Side-chain recognition at a winged helix-turn-helix domain

A tryptophan, with its broad aromatic ring, marked this site on a winged helix-turn-helix domain-containing protein from a Planctomycetaceae bacterium. Around it lay helical and strand surfaces bearing both nonpolar and charged side chains. The binder was a 73-residue minibinder that approached with two helices. All structures and effects on binding described here were computed, and none was measured.

The target sequence was: MRQTDFADRSRDEQIGAIAGTIWQFLNSNDQVSASKLVKEIEGSRDLIMQGIGWLAREGKLEFIAKQKGKQRQLIRLK

The starting binder was: QSEEESREESLAAMRFILRRIPENIQEIVDLMAELRKSKDSKKILKEIDEEIEDLRDNVPVFAYLFRSFLEDQ

Folding the sequences together gives this model.
Amino acid sequence: MRQTDFADRSRDEQIGAIAGTIWQFLNSNDQVSASKLVKEIEGSRDLIMQGIGWLAREGKLEFIAKQKGKQRQLIRLK
Amino acid sequence: QSEEESREESLAAMRFILRRIPENIQEIVDLMAELRKSKDSKKILKEIDEEIEDLRDNVPVFAYLFRSFLEDQ
Repeated sequence: MRQTDFADRSRDEQIGAIAGTIWQFLNSNDQVSASKLVKEIEGSRDLIMQGIGWLAREGKLEFIAKQKGKQRQLIRLK
Repeated sequence: QSEEESREESLAAMRFILRRIPENIQEIVDLMAELRKSKDSKKILKEIDEEIEDLRDNVPVFAYLFRSFLEDQ
């Protein structure tokens, strides 16, 4: 169990940490696309998407659907 | 946050992201039809590329939410 779970726990720590970085970025940048987060935050695209999911699960994010005449789906803190 | 509130937040997030995926696909279908009719394709192609990117991102977000929800059961 401990040996087989080491990588999984390390991944969970990575997700928690990048969720914190994403939270801080959104706190300073109101609303941004997921692409902006990928460009500006150090980490793989997959890890960043998992961080977004982490914050969403905690109810901390608002997703703003693309509207007619707007370019991108956006994300902001609630 | 209560367990019931946390469950509701998770389901709401999953529902929202899941609805976005078919909308991404439909927009690409519509833009492709527009592309066939248009002589000025540069903007349309950019919009398609951005929809593909959003679709690519929404799937792993949903996948994480769903797997996390399973683990909480």

Below, numbered positions belong to the binder, and residues written like W54 belong to the target. Each round altered the current lead, initially the starting binder.

The first round changed S to L at position 68, in the second helix, where serine lay against R57. The variant was predicted to be a better binder and became the current lead. Leucine kept that contact and reached W54, probably covering nonpolar surface that serine was too small to reach.

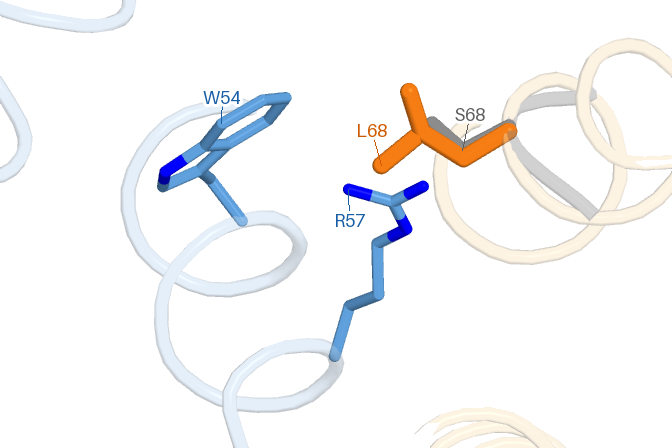
S to L at position 68 beside W54 and R57, with the old side chain gray, the new one orange and target residues blue. Throughout, dashed lines are the polar contacts of just the one model drawn; a bond that most other predictions lack is treated as absent in the text.

Next came E to Y at position 9 in the first helix, with E to T at 51 and L to F at 65 in the second. The glutamates had paired with K78 and K66, respectively, and leucine had touched G53 and R57. The modelled variant probably bound far less strongly and was dropped. It could not be placed reliably, leaving the cause unresolved.

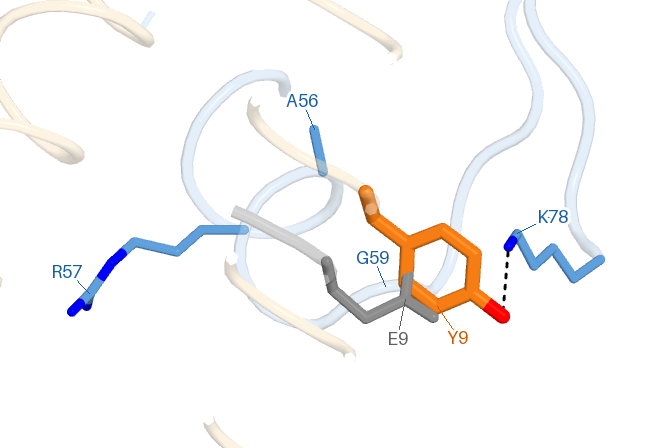
E to Y at position 9, with A56, R57, G59 and K78.

Another round combined E to D at position 51 with L to R at 65, altering the same partners of K66 and of G53 and R57. These changes were expected to render the binder far less potent, and the lead stood. No dependable complex emerged, though an arginine placed near R57 might have been repelled.

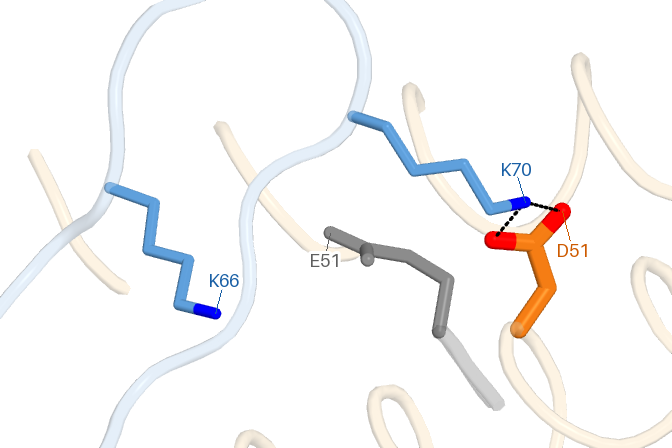
E to D at position 51, with K66 and K70.

Q to I at position 1, which grazed E58 from the chain's tip, accompanied I to W at 17, a first-helix contact with F63. Against the current lead, the variant lost on predicted affinity. Isoleucine met E58 and tryptophan spread to Q73 and I75, but position 53 lost its bonds to S35 and R72. The large ring may have displaced the binder.

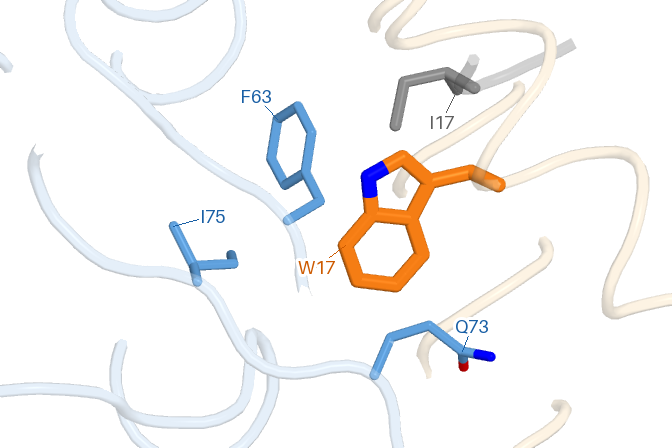
I to W at position 17, with F63, Q73 and I75.

D to G at position 54 and D to S at 72 replaced second-helix salt-bridge partners of R72 and R57. The pair greatly hurt computed binding and was discarded. The binding arrangement became uncertain; lost charge pairing or glycine's loosening of the helix could have been responsible.

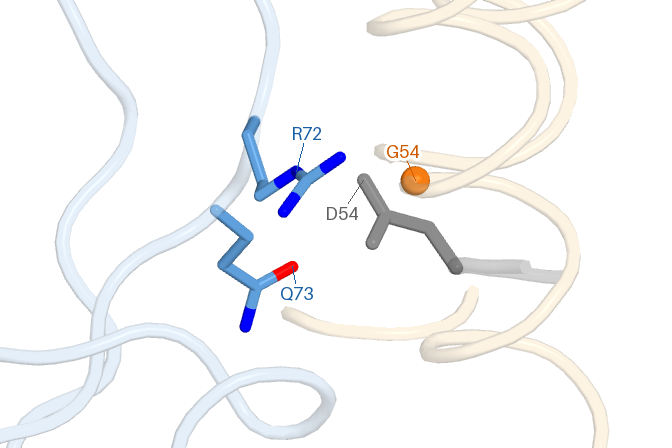
D to G at position 54, with R72 and Q73.

The following round changed D to N at position 57 and Y to F at 64, both in the second helix. Aspartate had touched A34 and M49 and paired with R45, while tyrosine lay among I15, Q50, G53 and W54. The variant was a better predicted binder and took the lead. Asparagine traded the salt bridge for hydrogen bonds to S35 and R45. Phenylalanine kept tyrosine's neighbors, perhaps sparing the cost of burying a hydroxyl, but neither change was tested alone.

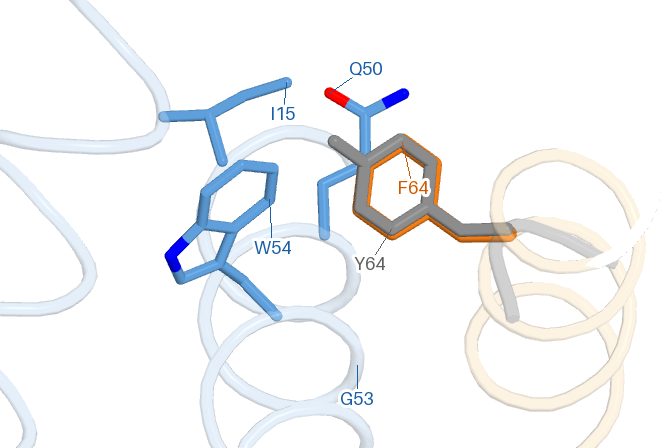
Y to F at position 64, with I15, Q50, G53 and W54.

S to E at position 10, I to V at 17 and E to H at 50 altered a faint contact with R57, the contact with F63 and a backbone hydrogen bond with R72. Binding was probably far weaker, by prediction, and the lead stayed. Glutamate gained a salt bridge to R57 and valine still met F63, but histidine touched R72 without the hydrogen bond. Position 9 also left G59, so the new bridge apparently could not offset the losses.

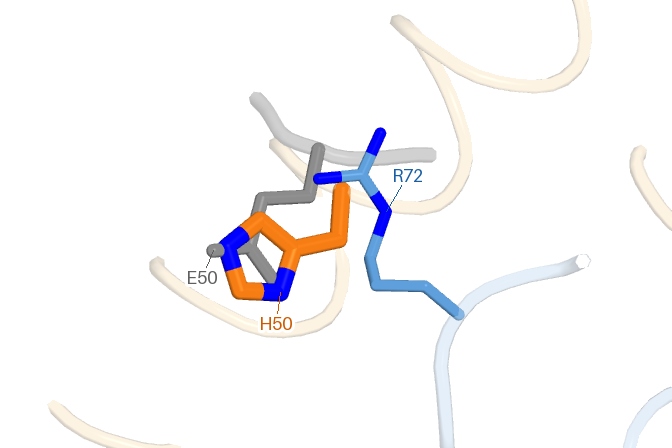
E to H at position 50, with R72.

E to S at position 9, the partner of G59 and K78, came with F to N at 64, the ring beside W54. The modelled binder appeared far less potent and was set aside. Serine lost the salt bridge, and asparagine retained only Q50, suggesting that a small polar group could not cover this nonpolar patch.

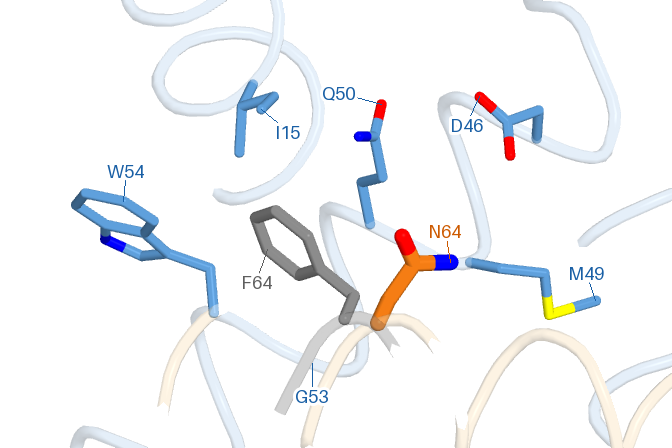
F to N at position 64, with I15, M49, Q50, G53 and W54.

L to D at position 65, against G53 and R57, was then tried alone. It lost heavily to the current lead on predicted affinity. Aspartate touched only G53 and formed no bridge with R57. It probably carried an unpaired charge into a spot suited to hydrocarbon.

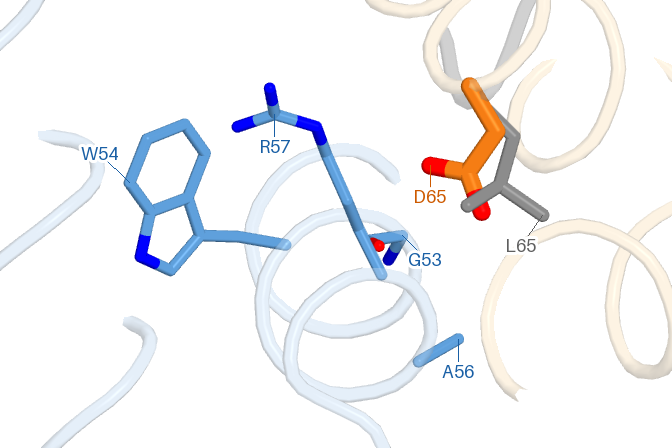
L to D at position 65, with G53, W54, A56 and R57.

E to Y at position 9, I to V at 17 and D to E at 72 changed the partners of K78, F63 and R57. Together they badly hurt computed binding and were not kept. Valine and glutamate preserved their contacts, while tyrosine touched G59 but could not pair with K78. That missing bridge and valine's smaller surface were both plausible causes.

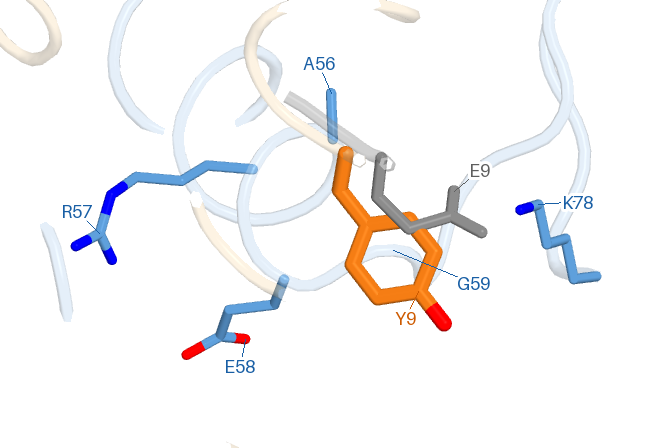
E to Y at position 9, with A56, R57, G59 and K78.

Three second-helix changes followed: R to E at position 56, V to I at 61 and E to R at 71. Arginine had crowded the like-charged R45, valine had touched M49 and I52, and glutamate had no steady partner. The variant was predicted to be a better binder and became the lead. Position 56 now made a backbone hydrogen bond with R45, isoleucine kept valine's neighbors, and position 71 paired with D12. Better charge matching and fuller packing may both have contributed.

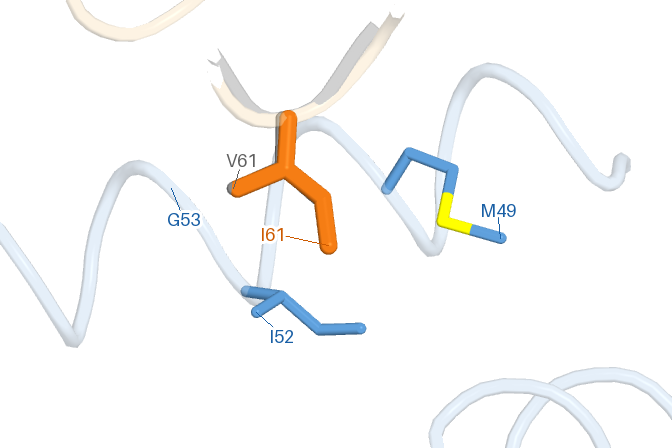
V to I at position 61, with M49, I52 and G53.

E to R at position 9, beside G59 and K78, was combined with E to D at 50, against R72. The modelled variant probably bound less strongly, leaving the lead in place. Aspartate still touched R72, but arginine found no steady contact, consistent with K78 favoring an acid.

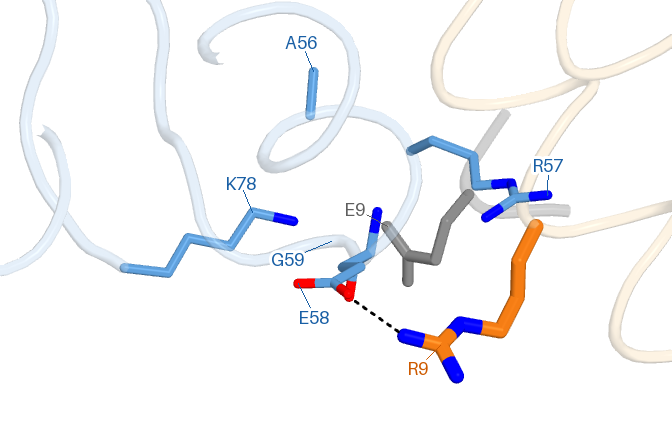
E to R at position 9, with R57, E58, G59 and K78.

E to S at position 47, E to D at 56 and I to A at 61 shortened an unengaged residue, the partner of R45 and the contact with M49 and I52. Expected potency fell sharply, and the variant was dropped. Its placement was unreliable, though alanine might have left a gap over the nonpolar pair.

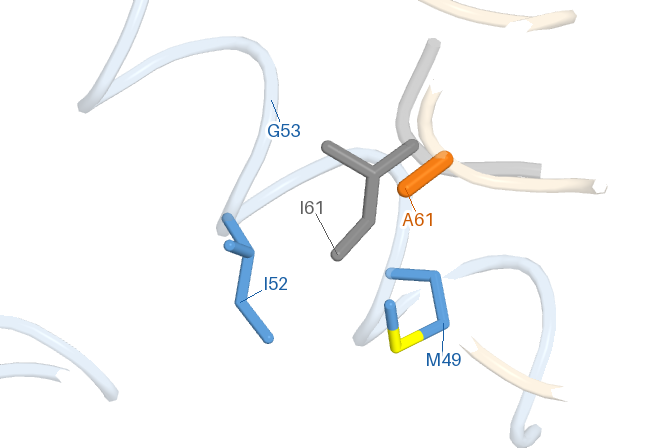
I to A at position 61, with M49, I52 and G53.

R to L at position 20 replaced a first-helix residue that only brushed A65 and Q73. The variant lost to the current lead on predicted affinity. Leucine settled against both and against F63, and position 27 paired with K66, so the contacts did not explain the decline.

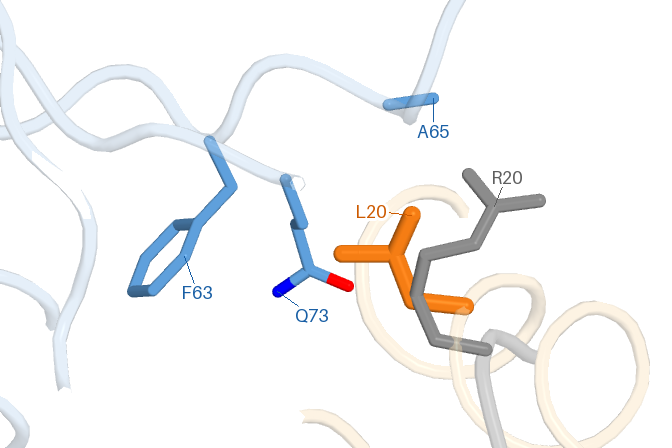
R to L at position 20, with F63, A65 and Q73.

I to F at position 17, against F63, came with P to D at 60, against M49. The pair helped computed binding and was carried forward. Phenylalanine met F63, while aspartate kept M49 and bridged to R45 despite the nearby acid D46. Aromatic packing, the bridge or removal of a helical proline could each have helped.

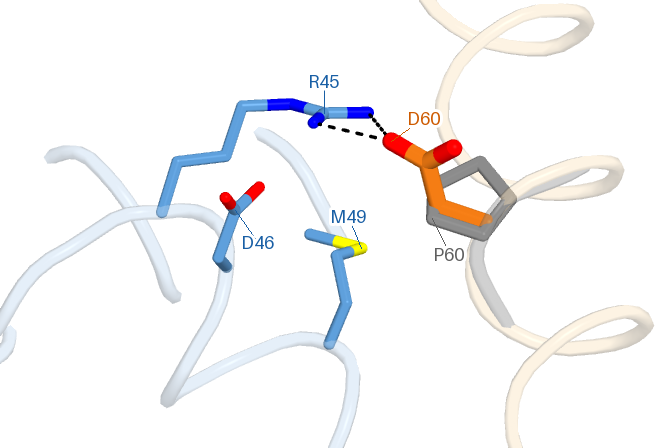
P to D at position 60, with R45, D46 and M49.

S to D at position 6, E to Y at 51 and I to L at 61 altered a slight contact with R57, the bridge to K66 and the contact with M49 and I52. The variant was predicted to be about as good a binder, and the lead stayed. Aspartate only skimmed R57 and E58, and leucine kept isoleucine's neighbors. Tyrosine moved to K70, which also paired with position 47, perhaps offsetting the lost bridge and position 64's departure from W54.

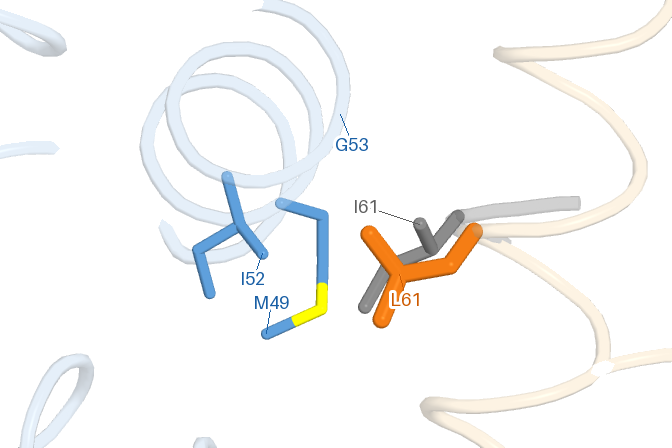
I to L at position 61, with M49, I52 and G53.

Q to M at position 1, lightly touching R57 and E58, accompanied D to N at 72, the partner of R57. Modelled binding was probably about as strong, and neither change was kept. Methionine grazed E58, and the bridges from positions 72 and 9 disappeared, suggesting that neither was indispensable in this lead.

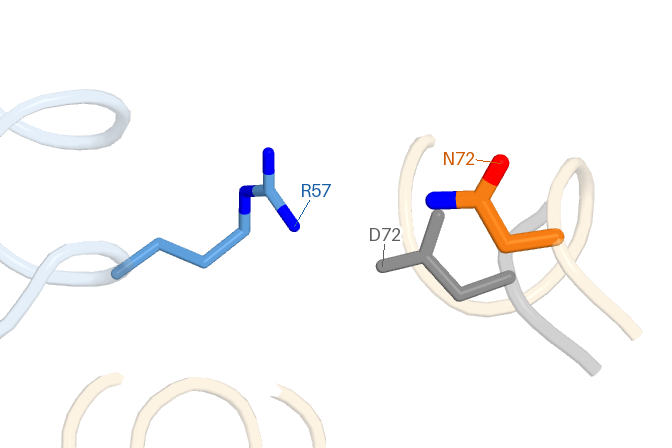
D to N at position 72, with R57.

S to R at position 6, near R57, joined N to F at 57 and D to S at 60, which had bonded to S35 and R45 and to R45, respectively. Expected potency was about equal, so the lead stood. Arginine lay against R57, serine kept M49, and phenylalanine covered A34, S35, V38, R45 and M49. Added packing may have balanced the lost polar bonds.

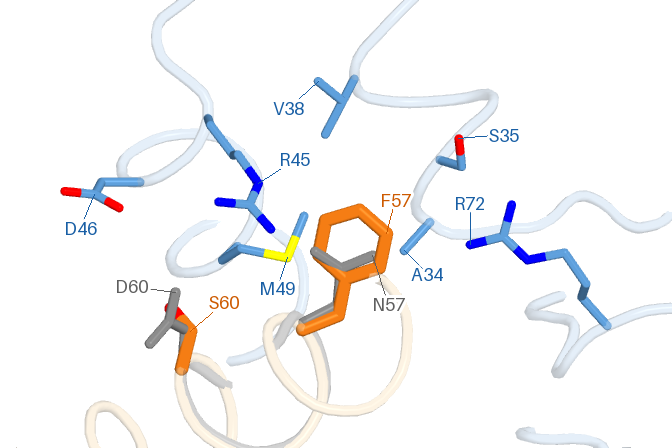
N to F at position 57 and D to S at 60, with A34, S35, V38, R45 and M49.

S to R at position 6 was then combined with E to K at 47 and R to S at 67. The old residues had, in turn, brushed R57, lacked a partner and grazed Q50. The variant won on predicted affinity and became the lead. Arginine rested against R57 despite their like charges, position 1 hydrogen-bonded to the backbone of R57 and E58, and position 16 reached I64. Similar contacts at positions 1 and 6 had accompanied the preceding tie, and positions 47 and 67 had no steady partners, so the source of the gain was unclear.

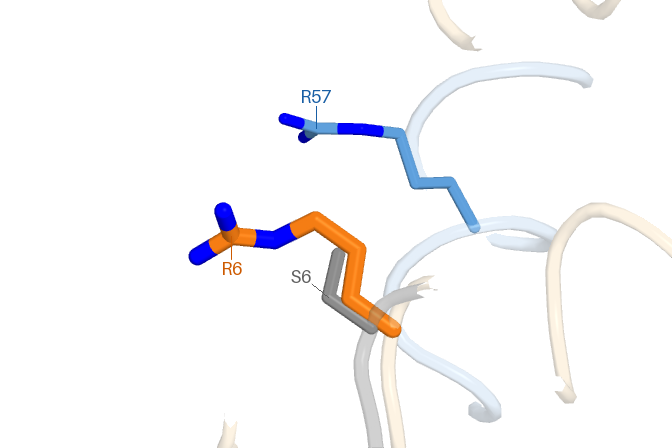
S to R at position 6, with R57.

This was the best design overall, predicted to bind far better than the start and with a confidently modelled interface. Its sequence was: QSEEERREESLAAMRFFLRRIPENIQEIVDLMAELRKSKDSKKILKKIDEEIEDLENNVDIFAFLFSLFLRDQ

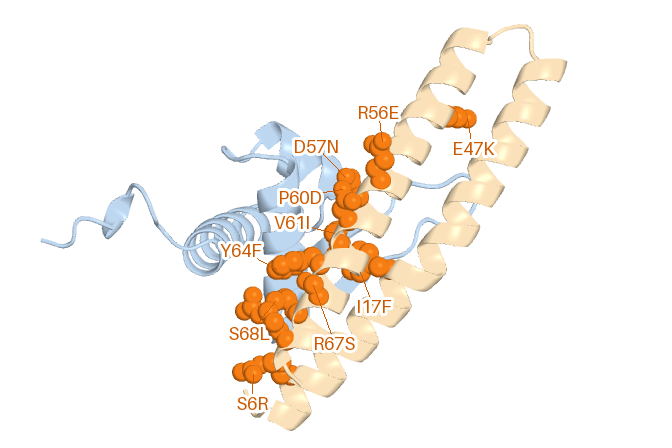
The final complex, with the target pale blue, the binder pale orange and side chains that differ from the start as orange spheres.

The predictions favored a nonpolar center on the second helix: isoleucine or leucine at position 61 against M49 and I52, phenylalanine at 64 beside W54, and leucines at 65 and 68 against G53, W54 and R57. Phenylalanines at 16 and 17 covered F63. Around this center, the favored design set acids at 9, 51, 53, 54, 56 and 60 toward K78, K66, R72 and R45, asparagine at 57 toward S35 and R45, and arginine at 71 toward D12, although these were never tested singly. The clearest things to avoid were aspartate at 65 and leucine at 20. Combined changes also argued against small side chains at 61 or 64, valine or tryptophan at 17, and replacing the glutamate at 9.